Biochemist: The target is the Aste57867_3145 protein from Aphanomyces stellatus: MTAREKSKEDVEKPPITRKRWAELNKVLDVQKKMMKLDGMPSSIAYSDLSWTMVEPIFEEYTIPYRPPKKDIDLNEMDGLYSCLLRFTKTFGRIFSGKEAKRLFFIAPILAYVSYLFGGNVQVLVEENVVGEKVHTNGRFEFVLRRGLKRICIVEAKKDDMDQGLAQNLVGCEALADVEQLDVVYGIVTNYTQWIFFKSEKDWIHQHNTTIQLDQDDLPAQESLRNIAEIIYGILSDDNESNNE

The starting nanobody, numbered sequentially like the target, is: EVQLQASGGGFVQPGGSLRLSCAASGYPISKSTMGWFRQAPGKEREFVSAISVRGGDNTYYADSVKGRFTISRDNSKNTVYLQMNSLRAEDTATYYCAPLTMRLLTLNLGDYDYWGQGTQVTVSS

Backbone model:
């Protein structure tokens, strides 16, 4: 196919760039130099980021929003709740363990919601995201792929939610870069606290909510439903910018 | 101490216009993105509009107000404005302004330390 005979949809999609990438790269490049020893890689790893390093950049572009929600049938929610009940009974209390235990409780939530897409949404585990224009690299515990595009980075943390914000927001920039998407999504969670991001060219939309646990560390069903329905809504979001 | 005073509200007929002002003291608005919120009785607080530190066309509008409202800032007066045109009954609310920081956003919006009394906008025939 010659350049003149490319698909007409391709003609209306200019290359994705974001104003904040120049300023972000300045910070990333300085931090890499400050940490540099002989043999350091050309970009900085997500695990080497701190919130104080990147907060001033993201603070400017972040606004509140109410994410879309999509109803989930009660029988699907009952299944998820039963799964988390069994995990609580067999793995013990979530707060008494390491970060890996948090993954065991977060993964069922992602899997049950992703399942509702009939195979069109996949949960990628330990997925490598290497920026081209965004000077960072590394792996994320979960990345959600819809169809052929990775659209959502999920950062799972035990206690350090600020580190999770740094990795997730920079990861969203790298994901928009390499997938050439106008919109990508981020989730930062320690199972009870959930921060949702919609990352766009000019703005980053943020929504915070929680899962409430009872005295036995079982999730209150209404708050679990709320989280699952937000995730379902985010993954169902038919953003015309991404399709164009 | 940081204080934000919204003003310029009033009673207006549908299709009318109002201009809200938000004067800040103890806080240089030049350092942050500024936002407008509104809350009708018995409803959740709604995010209306934002303007970045860069000003100009670096603005955001909720879908419900896009094309009708215009946010602007004058850093020399430490003031943010909301020009509201083509007002509708559903725009009736108390309007608030605040600096937008990710810390405040993580506090579920209702815990903003900078909420003043706001300014009432009433749109009725």
């Amino acid at each position: 196919m010659t350049a003149r005979e490319k698909s007409k949809e391709d003609v209306e999609k200019p290359p994705i760039t974001r104003k904040r990438w120049a300023e972000l790269n300045k910070v990333l490049d300085v931090q890499k130099k400050m940490m540099k020893l002989d043999g350091m890689p050309s970009s900085i790893a997500y695990s080497d980021l701190s919130w104080t390093m990147v907060e001033p950049i993201f603070e400017e572009y972040t606004i509140p929003y109410r994410p879309p929600k999509k109803d989930i049938d009660l029988n699907e929610m009952d299944g998820l709740y039963s799964c988390l009940l069994r995990f609580t009974k067999t793995f013990g209390r979530i707060f008494s363990g390491k970060e890996a235990k948090r993954l065991f409780f977060i993964a069922p939530i992602l899997a049950y919601v992703s399942y509702l897409f009939g195979g069109n949404v996949q949960v990628l585990v330990e997925e490598n995201v290497v920026g081209e224009k965004v000077h960072t690299n590394g792996r994320f515990e979960f990345v959600l792929r819809r169809g052929l595009k990775r659209i959502c980075i999920v950062e799972a943390k035990k206690d350090d939610m600020d580190q999770g914000l740094a990795q997730n927001l920079v990861g969203c920039e790298a994901l928009a870069d390499v997938e050439q998407l106008d919109v990508v999504y981020g989730i930062v969670t320690n199972y009870t606290q959930w921060i949702f991001f919609k990352s766009e060219k000019d703005w980053i939309h943020q929504h915070n909510t929680t899962i409430q646990l009872d005295q036995d560390d079982l999730p209150a069903q209404e708050s679990l439903r709320n989280i699952a329905e937000i995730i379902y809504g985010i993954l169902s979001d038919d953003n015309e910018s991404n399709n164009e | 101490e940081v204080q934000l005073q919204a003003s310029g509200g009033g009673f207006v007929q549908p299709g009318g216009s109002l201009r809200l002002s938000c004067a800040a003291s103890g806080y240089p608005i030049s350092k942050s993105t500024m936002g407008w919120f509104r809350q009708a009785p018995g409803k959740e607080r709604e995010f209306v509009s934002a303007i970045s530190v860069r000003g100009g066309d670096n603005t955001y509008y909720a879908d419900s107000v896009k094309g009708r409202f215009t946010i602007s800032r004058d850093n020399s007066k430490n003031t943010v404005y909301l020009q509201m045109n083509s007002l509708r009954a559903e725009d009736t609310a108390t309007y608030y302004c605040a600096p937008l920081t990710m810390r405040l956003l993580t506090l579920n919006l209702g815990d903003y330390d900078y909420w003043g009394q706001g300014t009432q906008v009433t749109v009725s025939s």

Structural biologist: All structures and binding outcomes here are computed, and none has experimental support.

Biochemist: If we swap in S52Y and L100P, does the binder hold the target any differently?

Structural biologist: Yes, its predicted hold is far weaker. In CDR2, Y52 adds packing against target E60, I63 and W203. In CDR3, however, L100 rests on target I63 and P64, while proline only grazes target T62. Losing that hydrophobic contact may outweigh the gain, though either mutation could be responsible.

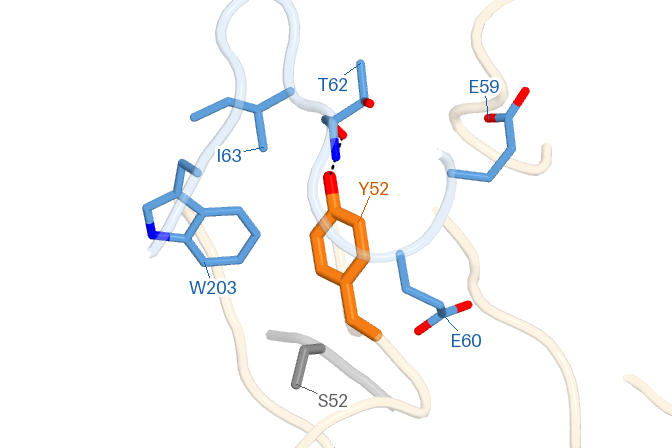
S52Y near target E60, T62, I63 and W203, with the old side chain gray, the new one orange and target residues blue. Here and below, any dashes link polar atoms that lie close in one sampled model; the text counts only contacts that most of the models share.

Biochemist: Does the L100N, L105N variant bind less or more avidly than the parent?

Structural biologist: Far less avidly, by prediction. Both CDR3 leucines cover target I63 and P64, a greasy patch that probably suits polar asparagine poorly. The variant cannot be placed reliably, so its contacts are unknown.

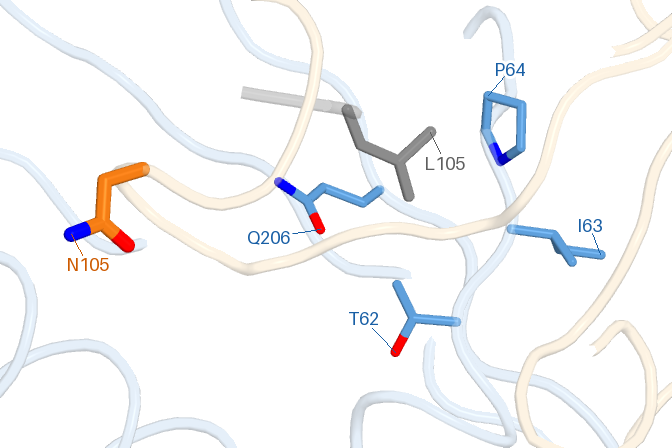
L105N, laid onto the parent's pose, near target T62, I63, P64 and Q206.

Biochemist: If we introduce N108G, should we expect an improvement?

Structural biologist: No, expect no meaningful change. This CDR3 asparagine only brushes target N208, and glycine makes no lasting contact, so little seems to be at stake.

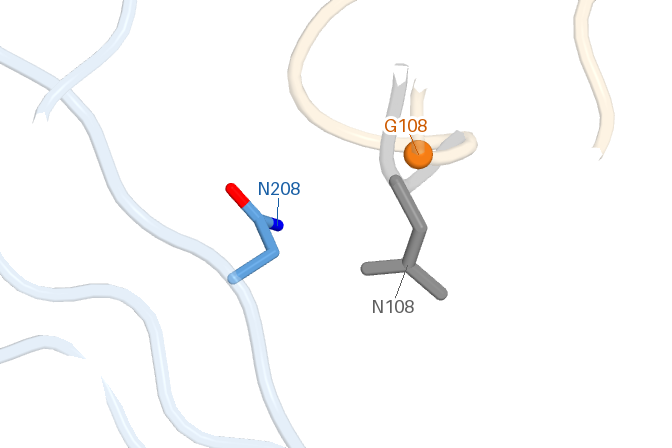
N108G beside target N208.

Biochemist: Is the binder worse after V53T?

Structural biologist: Yes, it is predicted to bind worse. In CDR2, threonine replaces valine's packing on target E60 with a hydrogen bond, while binder T59 loses its backbone bond to target W203. The new bond apparently fails to repay those losses.

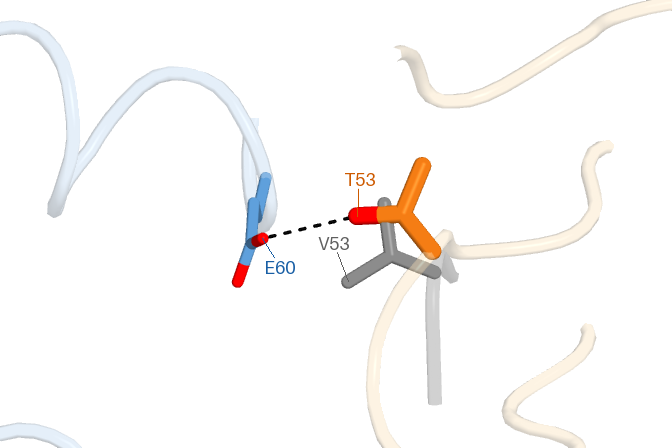
V53T beside target E60.

Biochemist: My colleague thinks the N58L, M102W variant binds more poorly than the parent. Is that true?

Structural biologist: No, it is predicted to bind more strongly and becomes the parent. Position 58 in CDR2 trades a hydrogen bond to target K19 for packing on target D202 and W203. In CDR3, W102 keeps methionine's contacts with target W51, F58, E59 and T62, gives up target F197, reaches target L169 and hydrogen-bonds to target E55. A large ring with a donor NH seems suited to this partly polar pocket, but the credit cannot be divided between the mutations.

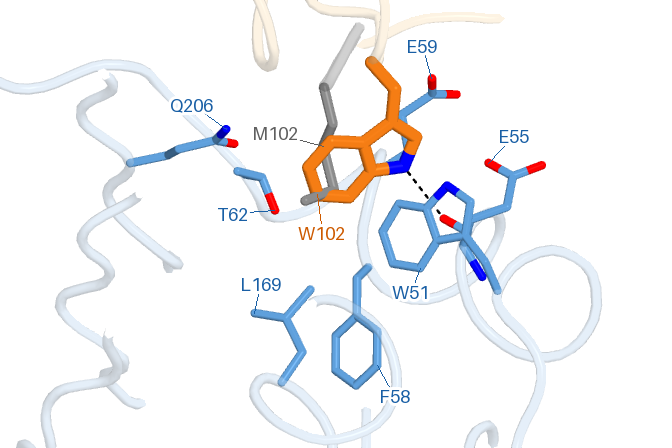
M102W among target W51, E55, F58, E59, T62 and L169.

Biochemist: Do L105S and T106K change its hold?

Structural biologist: Yes, the modelled hold weakens. L105 lies against target T62 and I63, with backbone bonds to target Q206 and N208, whereas serine only skims target D162. K106 finds no stable partner, and the binder shifts. Removing the leucine is a plausible cause, though it is not isolated.

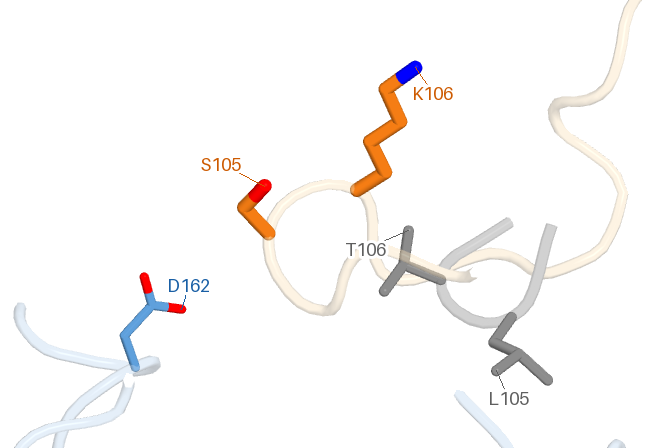
L105S and T106K near target D162, with the old binder laid onto the new pose.

Biochemist: Does T106R alone bind less or more avidly than the parent?

Structural biologist: More avidly, the prediction says, so we carry it forward. Threonine at this CDR3 position hardly reaches target Q206 and N208. Arginine forms a salt bridge with target D162 and packs against target L165, so its length and charge probably both help.

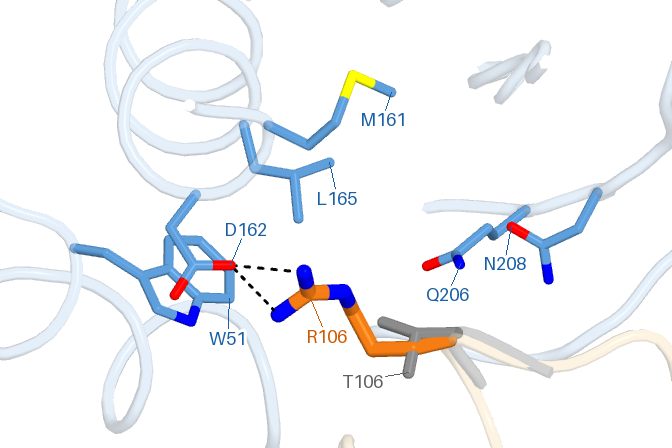
T106R near target D162, L165, Q206 and N208.

Biochemist: Should we expect L107H to improve things?

Structural biologist: No, expect much the same binding. The backbone bond from this CDR3 residue to target N208 fades to a light touch, and binder W102 loses a bond to target E55. The contacts don't explain why this costs so little.

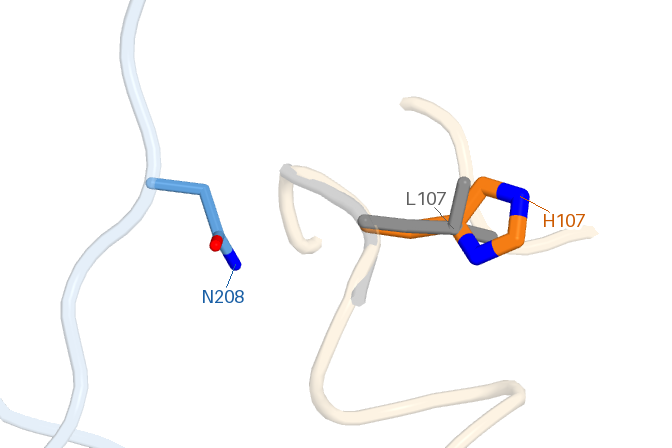
L107H beside target N208.

Biochemist: Is it a worse binder after W102K?

Structural biologist: Yes, far worse in the model. Lysine makes salt bridges with target E55 and D162 and still meets target W51, but gives up the ring's packing on target F58, T62 and L169. I infer that filling this pocket matters more than pairing with its surrounding charges.

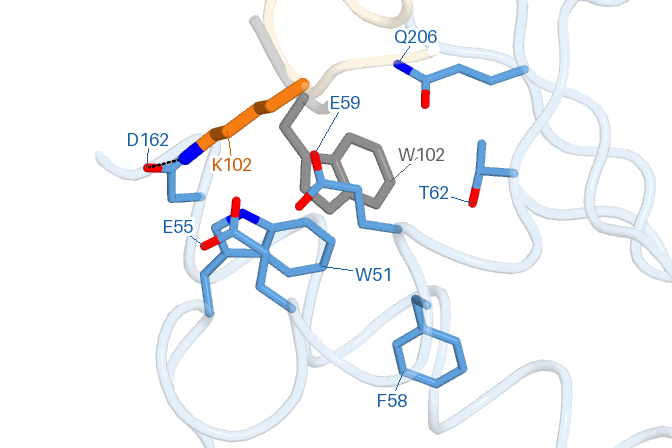
W102K among target W51, E55, F58, E59, T62 and D162.

Biochemist: Is my colleague right that L100A binds more poorly than the parent?

Structural biologist: Yes, and the predicted drop is large. Alanine scarcely reaches target I63 and P64, which leucine covers, and binder W102 loses its grip on target E55. This single mutation suggests that leucine's bulk both covers the patch and steadies CDR3.

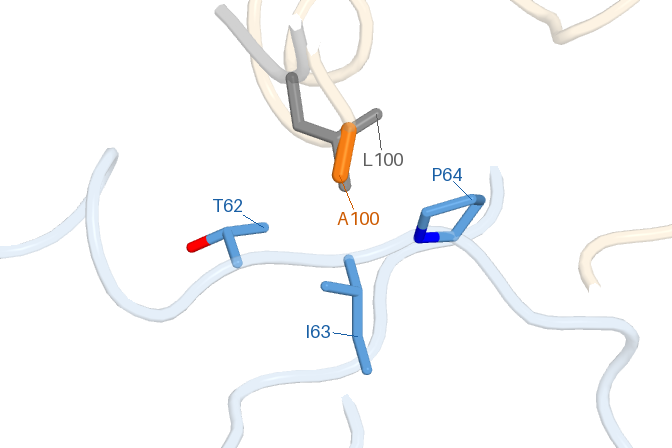
L100A near target T62, I63 and P64.

Biochemist: With T101D and W102F, does the binder hold on differently?

Structural biologist: Yes, its computed hold is much weaker. Binder T101 packs on target E59, and aspartate puts a like charge beside it. Phenylalanine retains target W51, E59 and T62, but loses target F58 and L169 and cannot donate a side-chain hydrogen bond to target E55. Repulsion and poorer filling may both contribute.

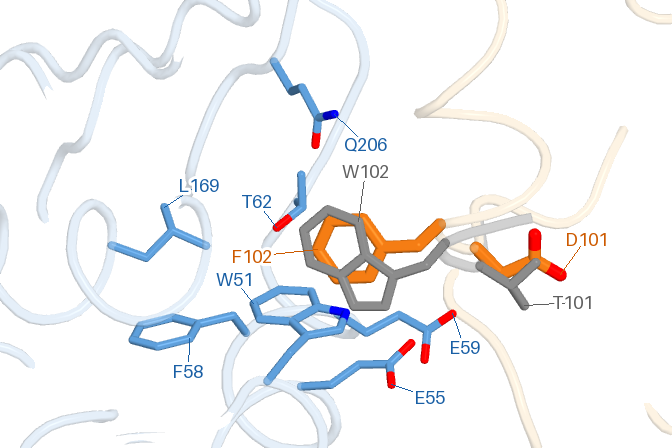
W102F and T101D near target W51, E55, F58, E59 and T62.

Biochemist: Does W102G with R106T bind less or more avidly?

Structural biologist: The prediction is much less avid binding. Glycine vacates the pocket, just grazing target E59, and threonine loses arginine's contacts with target D162 and L165. Two apparent anchors disappear together.

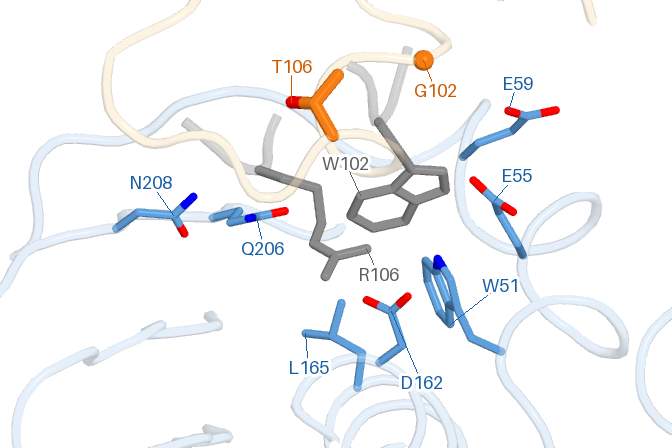
W102G and R106T near target W51, E55, E59, D162 and L165.

Biochemist: If we introduce L58M and L107I, should the binder improve?

Structural biologist: No real change is expected. Methionine covers target Y61, D202 and W203 as leucine does, suggesting that either hydrophobic side chain serves. Isoleucine loses the backbone bond to target N208, apparently at little cost.

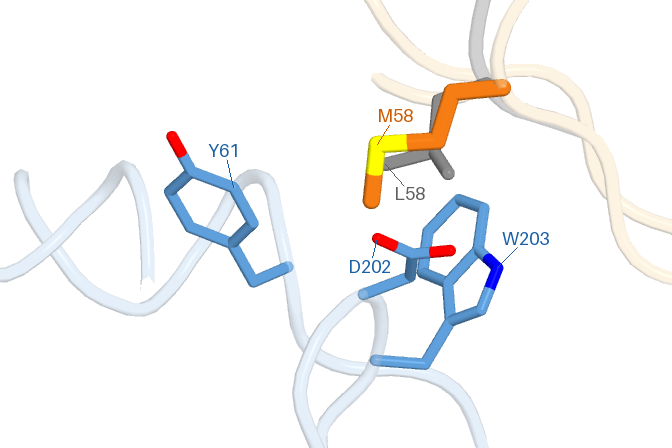
L58M against target Y61, D202 and W203.

Biochemist: Is the binder worse after L104P?

Structural biologist: Yes, predicted binding is far worse. This CDR3 leucine has no consistent target contact, while proline packs on target W51 and L165 and makes a backbone bond to target N208. But the pose shifts, binder W102 loses its bonds to target E55, and framework E44 loses its salt bridge with target R66. Proline's rigid backbone probably reshapes the loop.

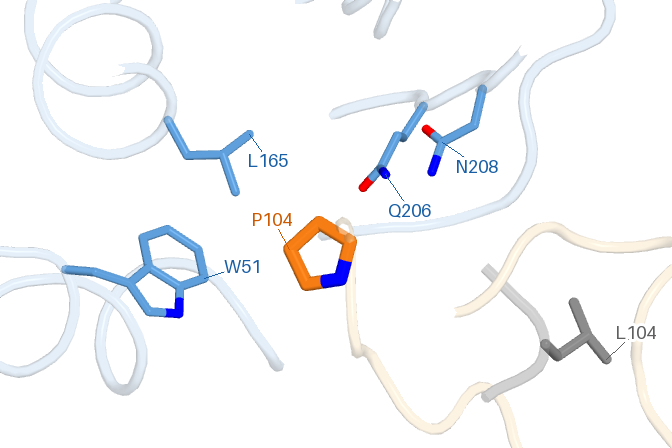
L104P near target W51, L165 and N208, with the old binder laid onto the new pose.

Biochemist: My colleague suspects R106H binds more poorly than the parent. What is your opinion?

Structural biologist: The prediction agrees with your colleague. Histidine makes a backbone bond to target N208, but the salt bridge to target D162 and packing on target L165 disappear. It is probably too short, and too seldom charged, to replace arginine.

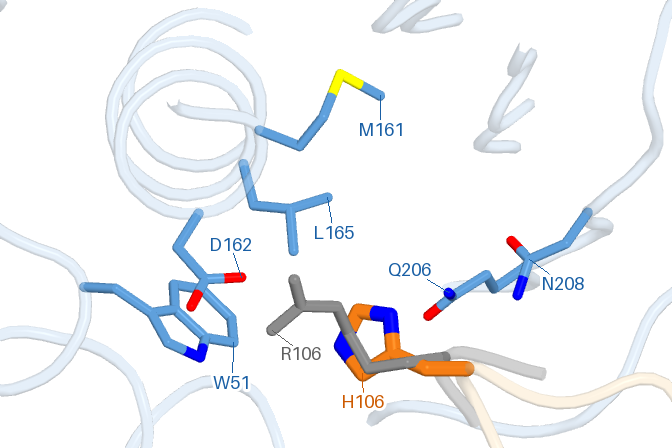
R106H near target D162, L165 and N208.

Biochemist: If we swap in T33S and W102I, does the hold change?

Structural biologist: Yes, it loosens greatly in the model. In CDR1, T33 bonds to the backbone of target E60 and packs on target W203, and serine does neither. Isoleucine keeps target W51, F58, E59 and T62 but misses target E55 and L169. Both smaller side chains may share the blame.

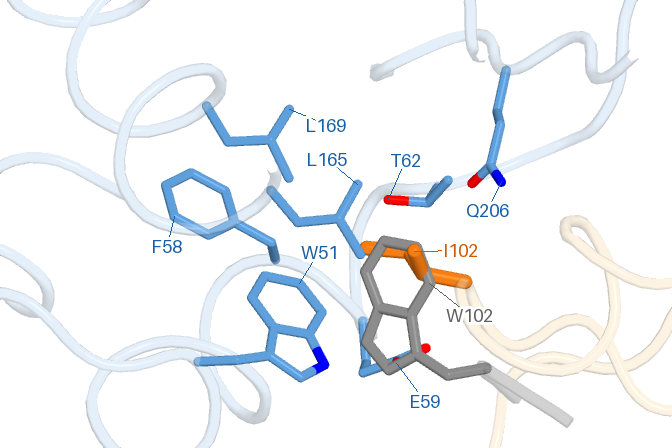
W102I near target W51, F58, E59, T62 and L169.

Biochemist: Does T101G with R106T bind less or more avidly than the parent?

Structural biologist: Far less avidly, as computed. Glycine gives up the packing on target E59, threonine forfeits the salt bridge to target D162, and binder W102 loses contact with target F58. Glycine may also loosen the loop, though its effect is not isolated.

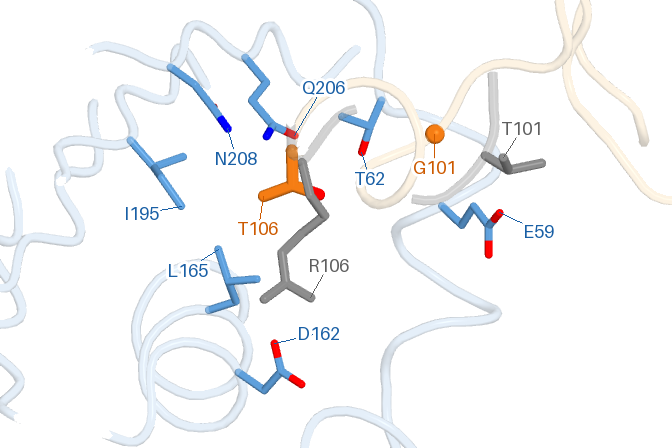
R106T and T101G near target E59, T62, D162 and L165.

Biochemist: Which design is best overall, and what does this target want?

Structural biologist: The best carries N58L, M102W and T106R, has a confidently modelled interface, and is predicted to bind far better than the start: EVQLQASGGGFVQPGGSLRLSCAASGYPISKSTMGWFRQAPGKEREFVSAISVRGGDLTYYADSVKGRFTISRDNSKNTVYLQMNSLRAEDTATYYCAPLTWRLLRLNLGDYDYWGQGTQVTVSS

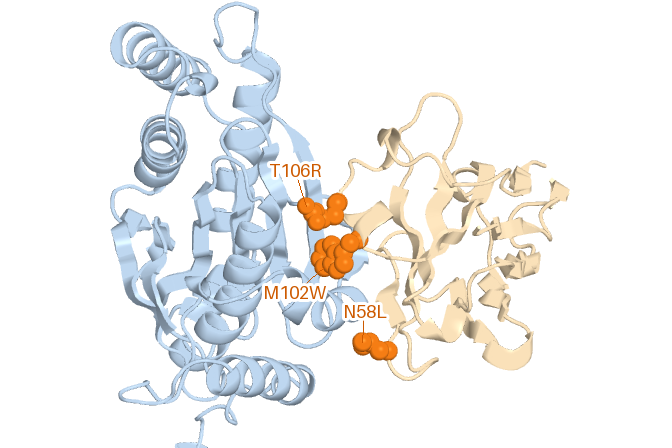
The final complex, with the target pale blue, the binder pale orange and the changed side chains as orange spheres.

Structural biologist: The predictions favor an interface led by CDR3. They prefer tryptophan at 102, filling the pocket around target W51, F58 and L169 while bonding to target E55, and arginine at 106, reaching target D162 and L165. Leucine at 100 covers target I63 and P64, alongside binder L105 and framework F47. Threonine at 101 and leucine at 105 look worth keeping, though both are only changed in pairs.

In CDR2, they favor valine at 53 against target E60 and accept leucine or methionine at 58 beside target W203. Binder positions 107 and 108 tolerate the substitutions tried. The predictions argue against shrinking the hydrophobic anchors or making them polar, placing proline at 100 or 104, and probably putting an acid beside target E59. A new hydrogen bond or salt bridge does not appear to help when it comes at the expense of good packing.